# Fitting a nanobody to a winged helix-turn-helix regulator

The target was a winged helix-turn-helix transcriptional regulator from Bifidobacterium: MRKTVIRRGEPPIISEILSALSDPTRREILESLRERSMSAGEISSMLQMKPSAVSYHLSYLYDSGLICRMRQENRLIYRLNLTAIDELIVYFVNLSKNDGTQSHDFSEKKE

The starting binder was a 112-residue nanobody: EVQLVESGGGLVQAGGSLRLSCVASGITISGDMLAWYRQPPGNERDWVATIADDITDYADSVKGRFTVSRDNAKNTLYLQMNSLEPEDTATYYCWDLDRDIWGQGTLVTVSS

The two are predicted to dock like this:
């Protein structure tokens, strides 16, 4: 079992996820996986994408933690890692909050 | 039993052609992402070509000379190799990426 030490409180994990999301091809793959889990061949055929590009991007997405891989009836099937997606959502929600929980604003700084 | 079996390798003169076959048994390769890799003597395996449905992709070193294809009715993956060079000497392997299954390999030797 791999340690997830880098993930907690460390920019590299978020940076890896953001890097993975920066590529429009990888976002297209992720959007397709939202609808159903698929093999690499199915992704290539459905998206009409070069097989080597699919293989490369799936490896990138898998290493970033945004997708999971499982063996199902002799096939490797990919799906979204919803835990990683939820963590990303929480990260952005926390960034978007004003410090509105301080009903007595202690600072004259912008909002 | 699930296996991939390559054949068609052999000795050929530079400039010649060979057609490799990879026959699958125990699975149906239709719809799978399939690839050819090669391992030159004393080196690591190098990617050669990949096919999914009718979409193909090739390593720069073989573009224009090699053609990957498959015949789903015969459950067979092919590699047509033209204009062979001594640097193409290697053991050639087929790989079903969707299932992570490799063949045993077939040796191609290109003499100068």
């Amino acid at each position: 079992m791999r340690k997830t030490v880098i993930r907690r409180g460390e920019p590299p994990i978020i940076s890896e996820i953001l890097s993975a999301l920066s590529d429009p091809t990888r976002r297209e793959i992720l959007e397709s996986l939202r609808e159903r889990s698929m093999s690499a061949g199915e992704i290539s055929s459905m998206l009409q994408m070069k097989p080597s590009a699919v293989s490369y991007h799936l490896s990138y997405l898998y290493d970033s933690g945004l997708i999971c891989r499982m063996r199902q009836e002799n096939r490797l099937i990919y799906r979204l890692n919803l835990t990683a997606i939820d963590e990303l959502i929480v990260y952005f929600v926390n960034l978007s909050k004003n410090d509105g929980t301080q009903s007595h604003d202690f600072s004259e700084k912008k909002e | 039993e699930v296996q991939l079996v390559e054949s068609g390798g052999g000795l050929v003169q530079a400039g010649g052609s060979l057609r490799l076959s990879c026959v699958a048994s125990g699975i149906t390769i239709s719809g799978d992402m399939l690839a050819w890799y090669r391992q030159p003597p004393g080196n690591e395996r190098d990617w050669v070509a990949t096919i999914a449905d009718d979409i193909t992709d090739y390593a720069d070193s073989v573009k224009g000379r090699f053609t990957v294809s498959r015949d789903n009715a015969k459950n067979t993956l092919y590699l047509q190799m033209n204009s062979l060079e001594p640097e193409d000497t290697a053991t050639y392997y087929c790989w079903d990426l969707d299932r992570d299954i490799w063949g045993q390999g077939t040796l191609v030797t290109v003499s100068s």

The site spanned two helical stretches of the target, around Ala40–Ser45 and Pro51–Leu58, their connecting loop, and a strand-and-loop patch at Arg71–Leu76. Numbering is sequential along each chain, with no antibody scheme applied. The structures and binding effects described here are plausible, but all were computed rather than measured.

Each candidate made one or two swaps in the template, meaning the best design up to that point.

## CDR1 and CDR3 around the target's Ala40

The sequence containing M33N, in CDR1, was predicted to bind far more loosely than the starting design. The binder's Met33 had rested against the target's Ala40, Gly41, Pro51 and Val54, whereas the asparagine version could not be placed reliably. A short polar side chain probably made a poor cover for this nonpolar patch.

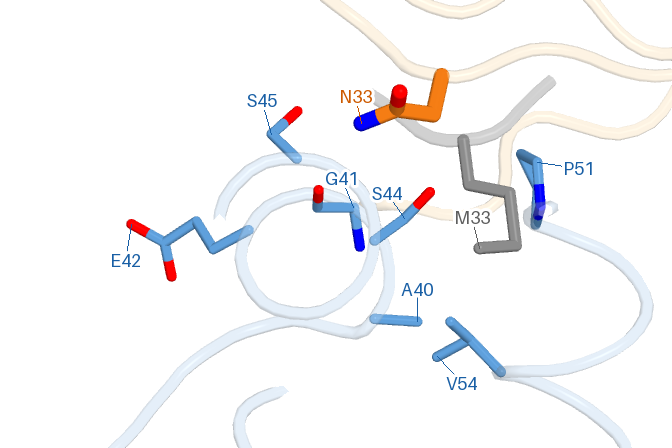
M33N, with the old side chain in gray, the new one in orange, and target residues including Ala40, Pro51 and Val54 in blue. Only one of the repeated predictions is pictured each time, with dashes for its possible hydrogen bonds; the text follows the consensus of the predictions, so the two can differ.

D98Y, in CDR3, appeared highly detrimental to modelled binding. The binder's Asp98 had hydrogen-bonded to the target's Ser39 and the backbone of Ala40, Gly41 and Leu76, and formed a salt bridge with Arg75. Tyrosine yielded no trustworthy arrangement, perhaps because a bulky ring cannot replace a compact carboxylate beside backbone amides.

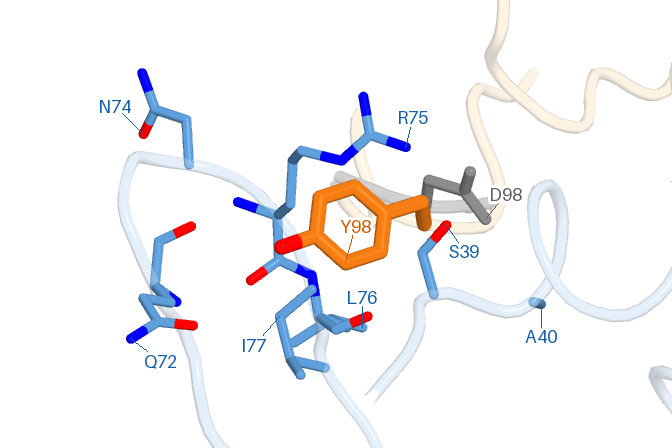
D98Y, overlaid on the earlier design's pose, near the target's Ser39, Ala40, Arg75 and Leu76.

The paired CDR3 swaps L97E and R99L helped predicted binding, and this candidate became the template. Leu97 had only grazed the target, while Glu97 lay against the target's Ala40 and hydrogen-bonded to Ser55. Leu99 kept its predecessor's contacts with the target's Arg71, Asn74 and Arg75, without putting a positive charge beside Arg75. The binder's Ile27 and Thr28 also joined the interface, although Asp98 lost its salt bridge and its bond to the target's Ala40. Either the new hydrogen bonding or relief of repulsion could explain the gain.

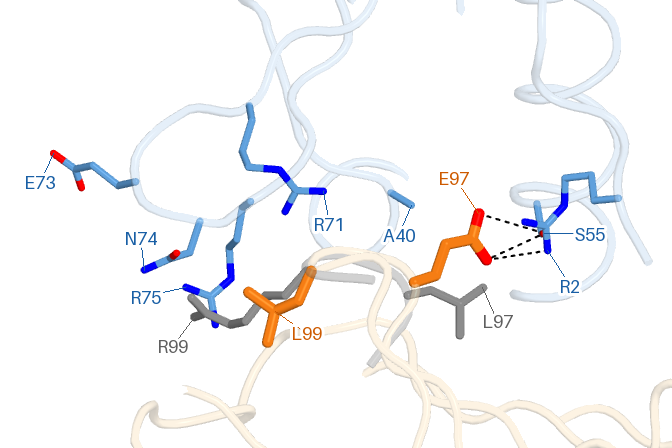
L97E and R99L with the target's Ala40, Ser55, Arg71, Asn74 and Arg75.

## CDR1 and CDR2 across the two helices

Combining M33I with I55R, in CDR2, strengthened computed binding, and both swaps were carried forward. Ile33 still covered the nonpolar patch, trading the target's Pro51 for Ser44. Where Ile55 had simply leaned on the target's Gln48 and Pro51, Arg55 hydrogen-bonded to the side chains of Ser44 and Gln48 and the backbone of Ser44 and Met49. Arginine's reach and hydrogen-bond donors suit exposed carbonyls, though this pairing could not apportion the credit.

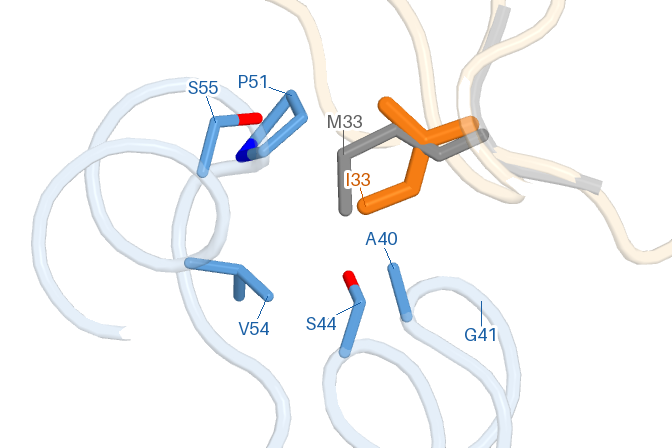
M33I among the target's Ala40, Gly41, Ser44, Pro51 and Val54.

The predicted affinity of the T50Q candidate came out ahead, making it the next template. Like threonine, Gln50 in CDR2 touched the target's Pro51, but it also reached Ser55 with a hydrogen bond, a likely benefit of its length. Nearby, the binder's Ile33 picked up the target's Pro51, and the binder's Asp57 gained contacts with the target's Lys50 and Ser52 backbone.

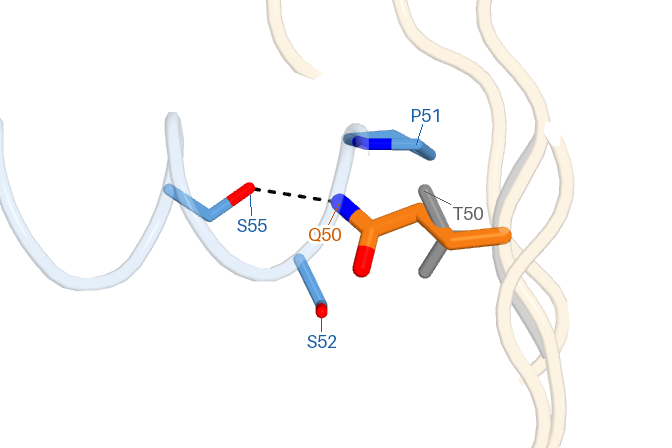
T50Q beside the target's Pro51, Ser52 and Ser55.

## CDR2 along the connecting loop

The sequence containing D53I was expected to bind more loosely than the template. Asp53 had hydrogen-bonded to the target's Ser45, which isoleucine merely brushed. The binder's Arg55 also lost its bonds to the target's Ser44 and Met49, suggesting that the aspartate helped position it.

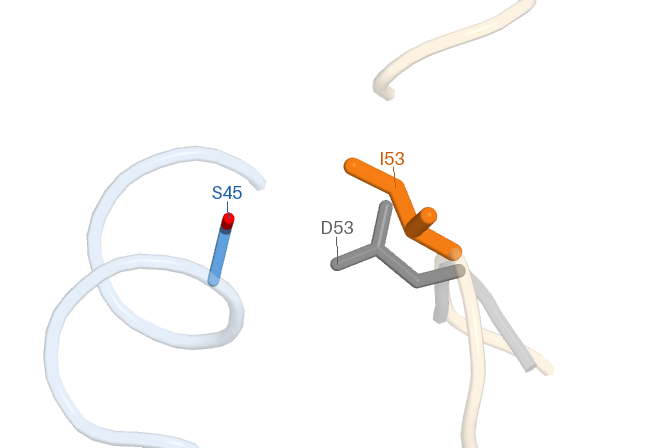
D53I next to the target's Ser45.

A52V together with R55F appeared detrimental to predicted binding. Val52 kept alanine's contact with the target's Pro51 and added Ser44, but Phe55 only rested on the target's Gln48, making none of arginine's hydrogen bonds. That loss was a plausible cause, though valine may have contributed.

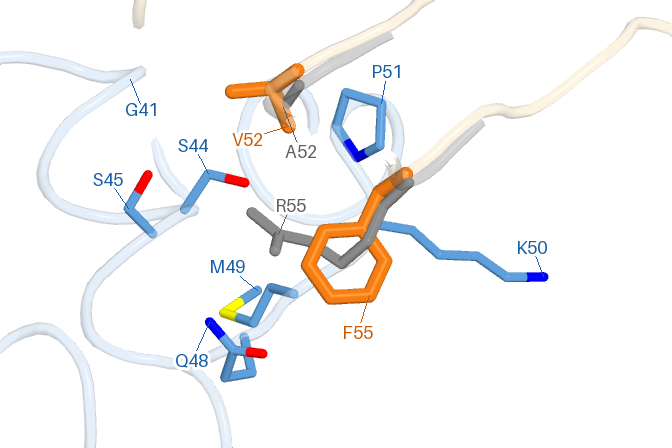
A52V and R55F near the target's Ser44, Gln48, Met49 and Pro51.

The D57F swap hurt modelled binding. Asp57 had hydrogen-bonded to both the side chain and backbone of the target's Ser52, whereas phenylalanine lay against Lys50 and Pro51. The binder's Gln50 lost its hydrogen bond too. Nonpolar contact apparently did not repay the missing polar ones.

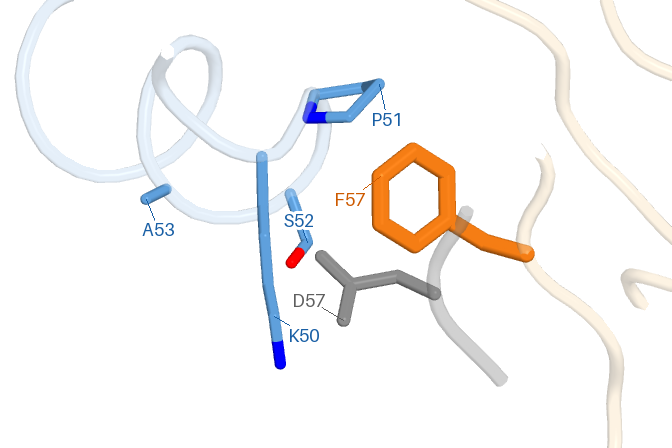
D57F beside the target's Lys50, Pro51, Ser52 and Ala53.

The computed consequence of T56I was roughly preserved binding, so the template kept its threonine. Neither side chain made lasting contact with the target, which probably explains the indifference.

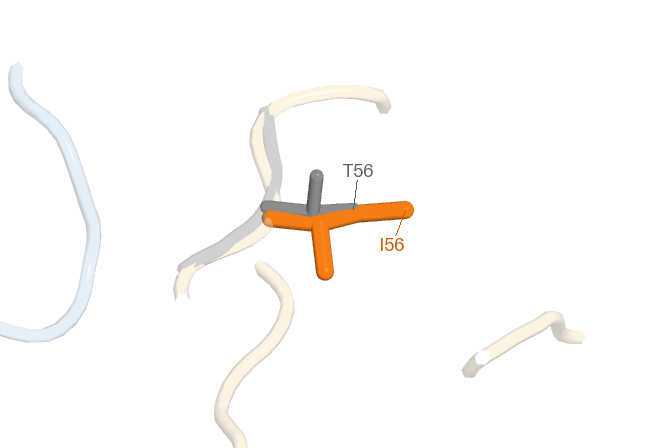
T56I, with no target residue near enough to be drawn.

## The nonpolar patch and the target's Gln48

With I33M and R55F, predicted affinity came out far behind the template's. Met33 still touched the target's Ala40, Pro51 and Val54, but missed Gly41 and Ser44, which isoleucine had reached. Phe55 sat on the target's Gln48 and Pro51 without hydrogen bonding, so both swaps may have loosened the hold around Ser44.

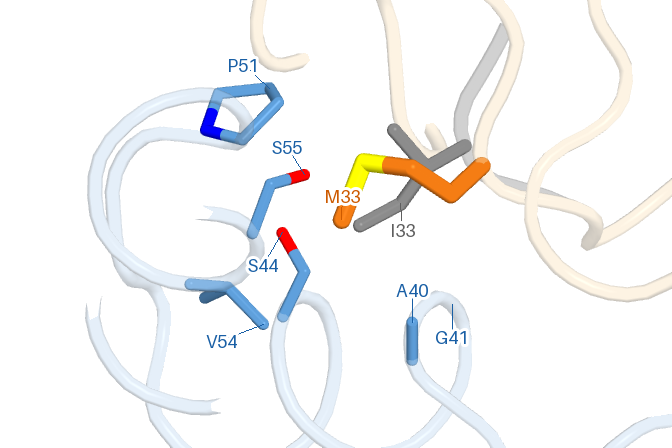
I33M among the target's Ala40, Gly41, Ser44, Pro51 and Val54.

The sequence containing I33L and R55L was predicted to bind more loosely. Leu33 likewise missed the target's Gly41 and Ser44, hinting that shape mattered as well as hydrophobicity. Leu55 stayed against the target's Gln48 and Met49, but its side chain had no donors to offer them.

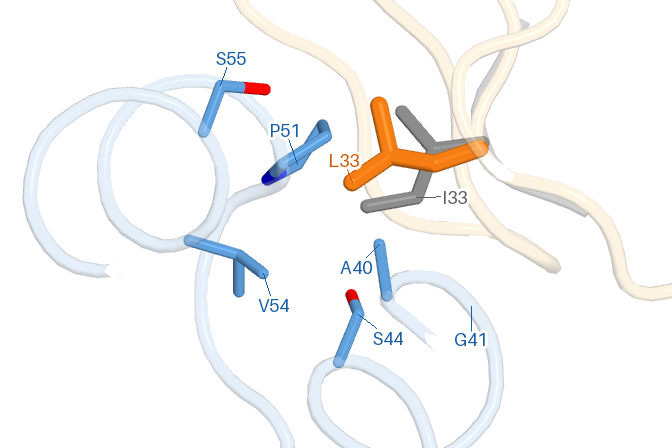
I33L with the target's Ala40, Gly41, Ser44, Pro51 and Val54.

R55G alone appeared detrimental to computed binding. Glycine gave up arginine's whole network and scarcely reached the target's Pro51, while the binder's Asp53 lost its bond to the target's Ser45. This isolated the value of Arg55 and, alongside D53I, suggested that the two binder residues steadied each other.

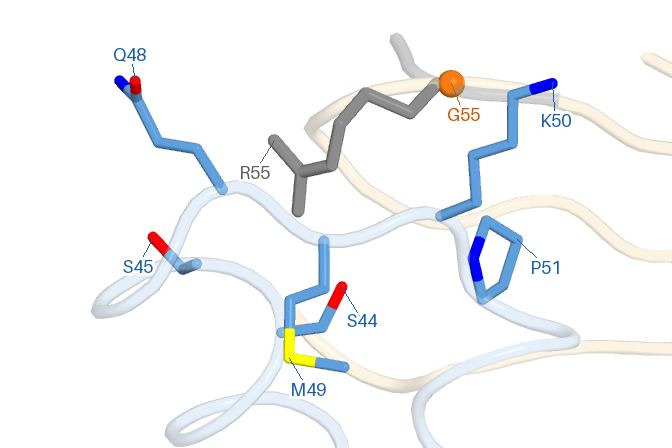
R55G near the target's Ser44, Ser45, Gln48, Met49 and Pro51.

## Around the target's Pro51 and Arg75

The combined D32Y and A52Y swaps hurt predicted binding severely. In CDR1, Tyr32 replaced aspartate's salt bridge to the target's Arg75 with simple contact, and the binder's Ile27 and Thr28 lost their holds nearby. Tyr52 touched more of the target than alanine had, even hydrogen-bonding to the Gly41 backbone. Lost charge pairing, crowding or both may have outweighed those additions.

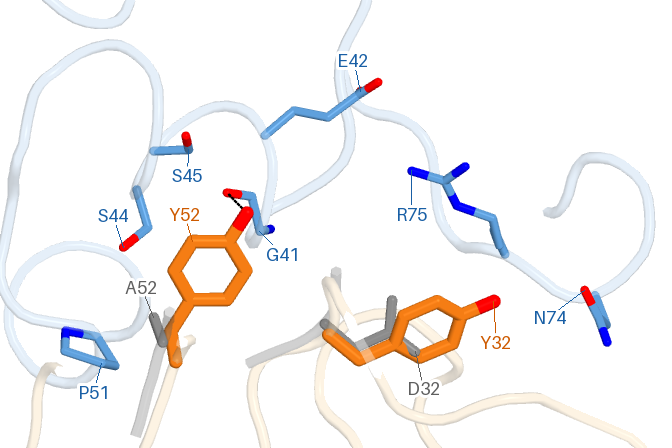
D32Y and A52Y with the target's Gly41, Ser44, Ser45, Pro51 and Arg75.

Pairing R55M with E97L greatly weakened modelled binding. Met55 still lay along the target's Gln48 and Met49, and Leu97 against the target's Ser55, but neither retained the earlier hydrogen bonds. Merely occupying these spaces seemed insufficient.

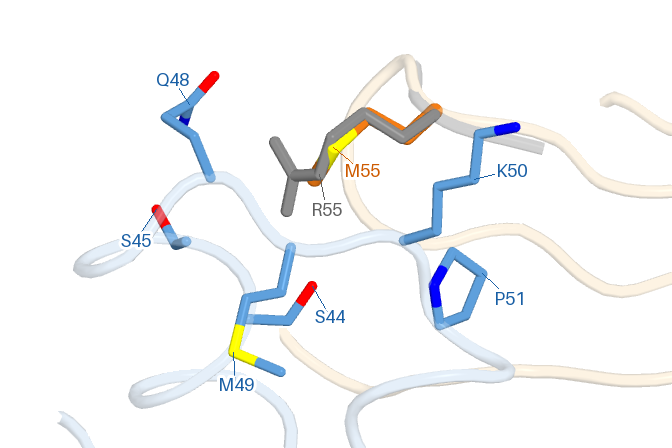
R55M beside the target's Ser44, Gln48 and Met49.

The expected affinity of the A52W candidate fell far behind the template's. Tryptophan added the target's Lys50 to alanine's Pro51 contact, but the binder's Ile33 lost the target's Ser44 and Val54, and framework residue Trp47 parted from the target's Ser52. The large ring probably kept its neighbours from seating closely.

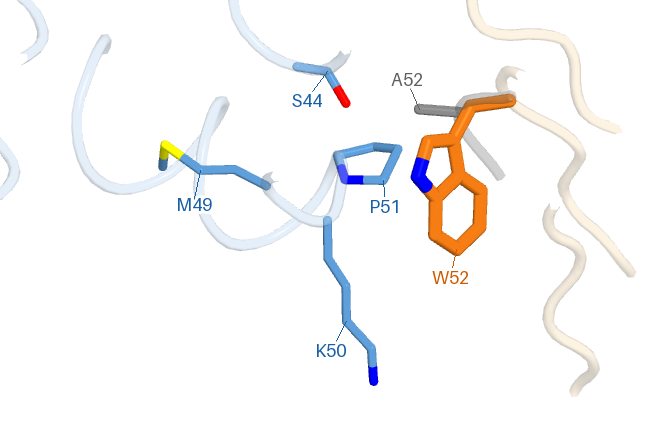
A52W near the target's Ser44, Met49, Lys50 and Pro51.

The sequence containing R55V and D57E was predicted to bind much more loosely. Val55 exchanged arginine's network for contact with the target's Pro51. Glu57 preserved aspartate's hydrogen bonds to the target's Ser52, although the binder's Trp47 lost touch with that serine. Since removing arginine in R55G had cost less, valine's branching or glutamate's length may have added a penalty.

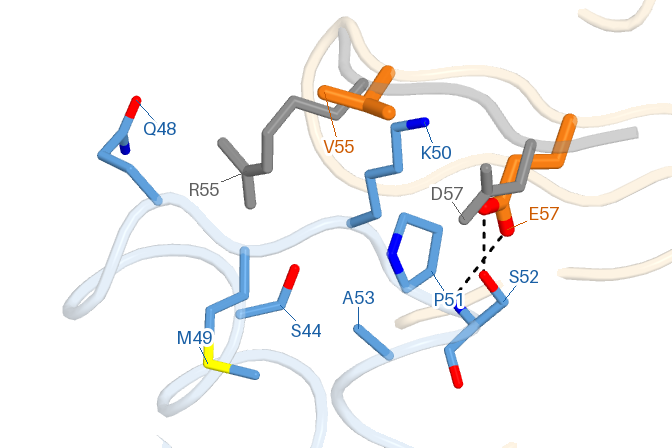
R55V and D57E with the target's Ser44, Gln48, Pro51 and Ser52.

D32S with R55F appeared strongly detrimental to computed binding. Ser32 hydrogen-bonded to the target's Arg75 in place of the salt bridge, and Phe55 again lacked arginine's polar contacts. The drop exceeded that for A52V with R55F, hinting that the charge of Asp32 mattered, although it was never changed alone.

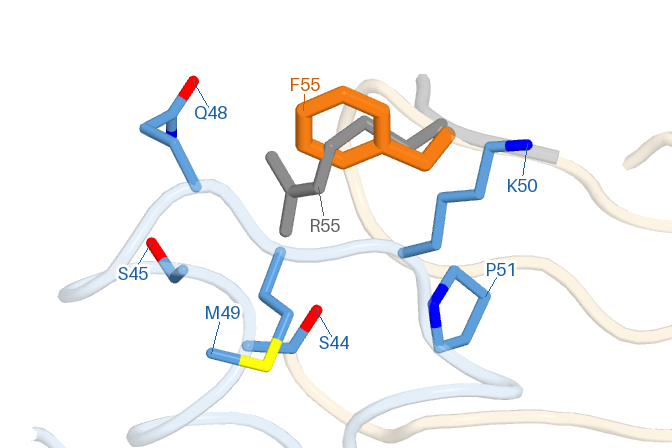
R55F beside the target's Ser44, Gln48, Met49 and Pro51.

## The whole interface

The best design was the template established by T50Q, which also carried M33I, I55R, L97E and R99L. It was predicted to bind far better than the starting nanobody, through a confidently modelled interface.

Its sequence was: EVQLVESGGGLVQAGGSLRLSCVASGITISGDILAWYRQPPGNERDWVAQIADDRTDYADSVKGRFTVSRDNAKNTLYLQMNSLEPEDTATYYCWDEDLDIWGQGTLVTVSS

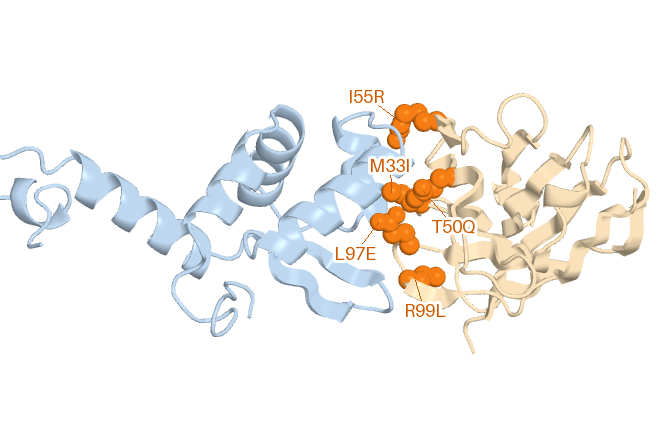
The final complex, with the target in pale blue, the binder in pale orange, and side chains that differ from the start as orange spheres.

For this target, the predictions favored a snug nonpolar centre surrounded by polar partners. At the centre, the binder's Ile33 covered the target's Ala40, Pro51 and Val54, with a small alanine at binder position 52. Along the connecting loop, they favored a long hydrogen-bond donor, Arg55, flanked by Asp53 and Asp57 bonding to target serines. The binder's Gln50 and Glu97 supplied polar groups long enough to reach the target's Ser55.

Near the target's Arg75, the favored binder combination was acidic Asp32 and uncharged Leu99, with compact Asp98 holding the target's Ser39 and nearby backbone. The preferences for Asp32, Glu97 and Leu99, and for isoleucine over other nonpolar residues at 33, rested on paired swaps and were less certain. The predictions argued against a small polar residue at binder position 33, large rings at 52 or 98, and trading the hydrogen bonds at 53, 55 or 57 for nonpolar bulk.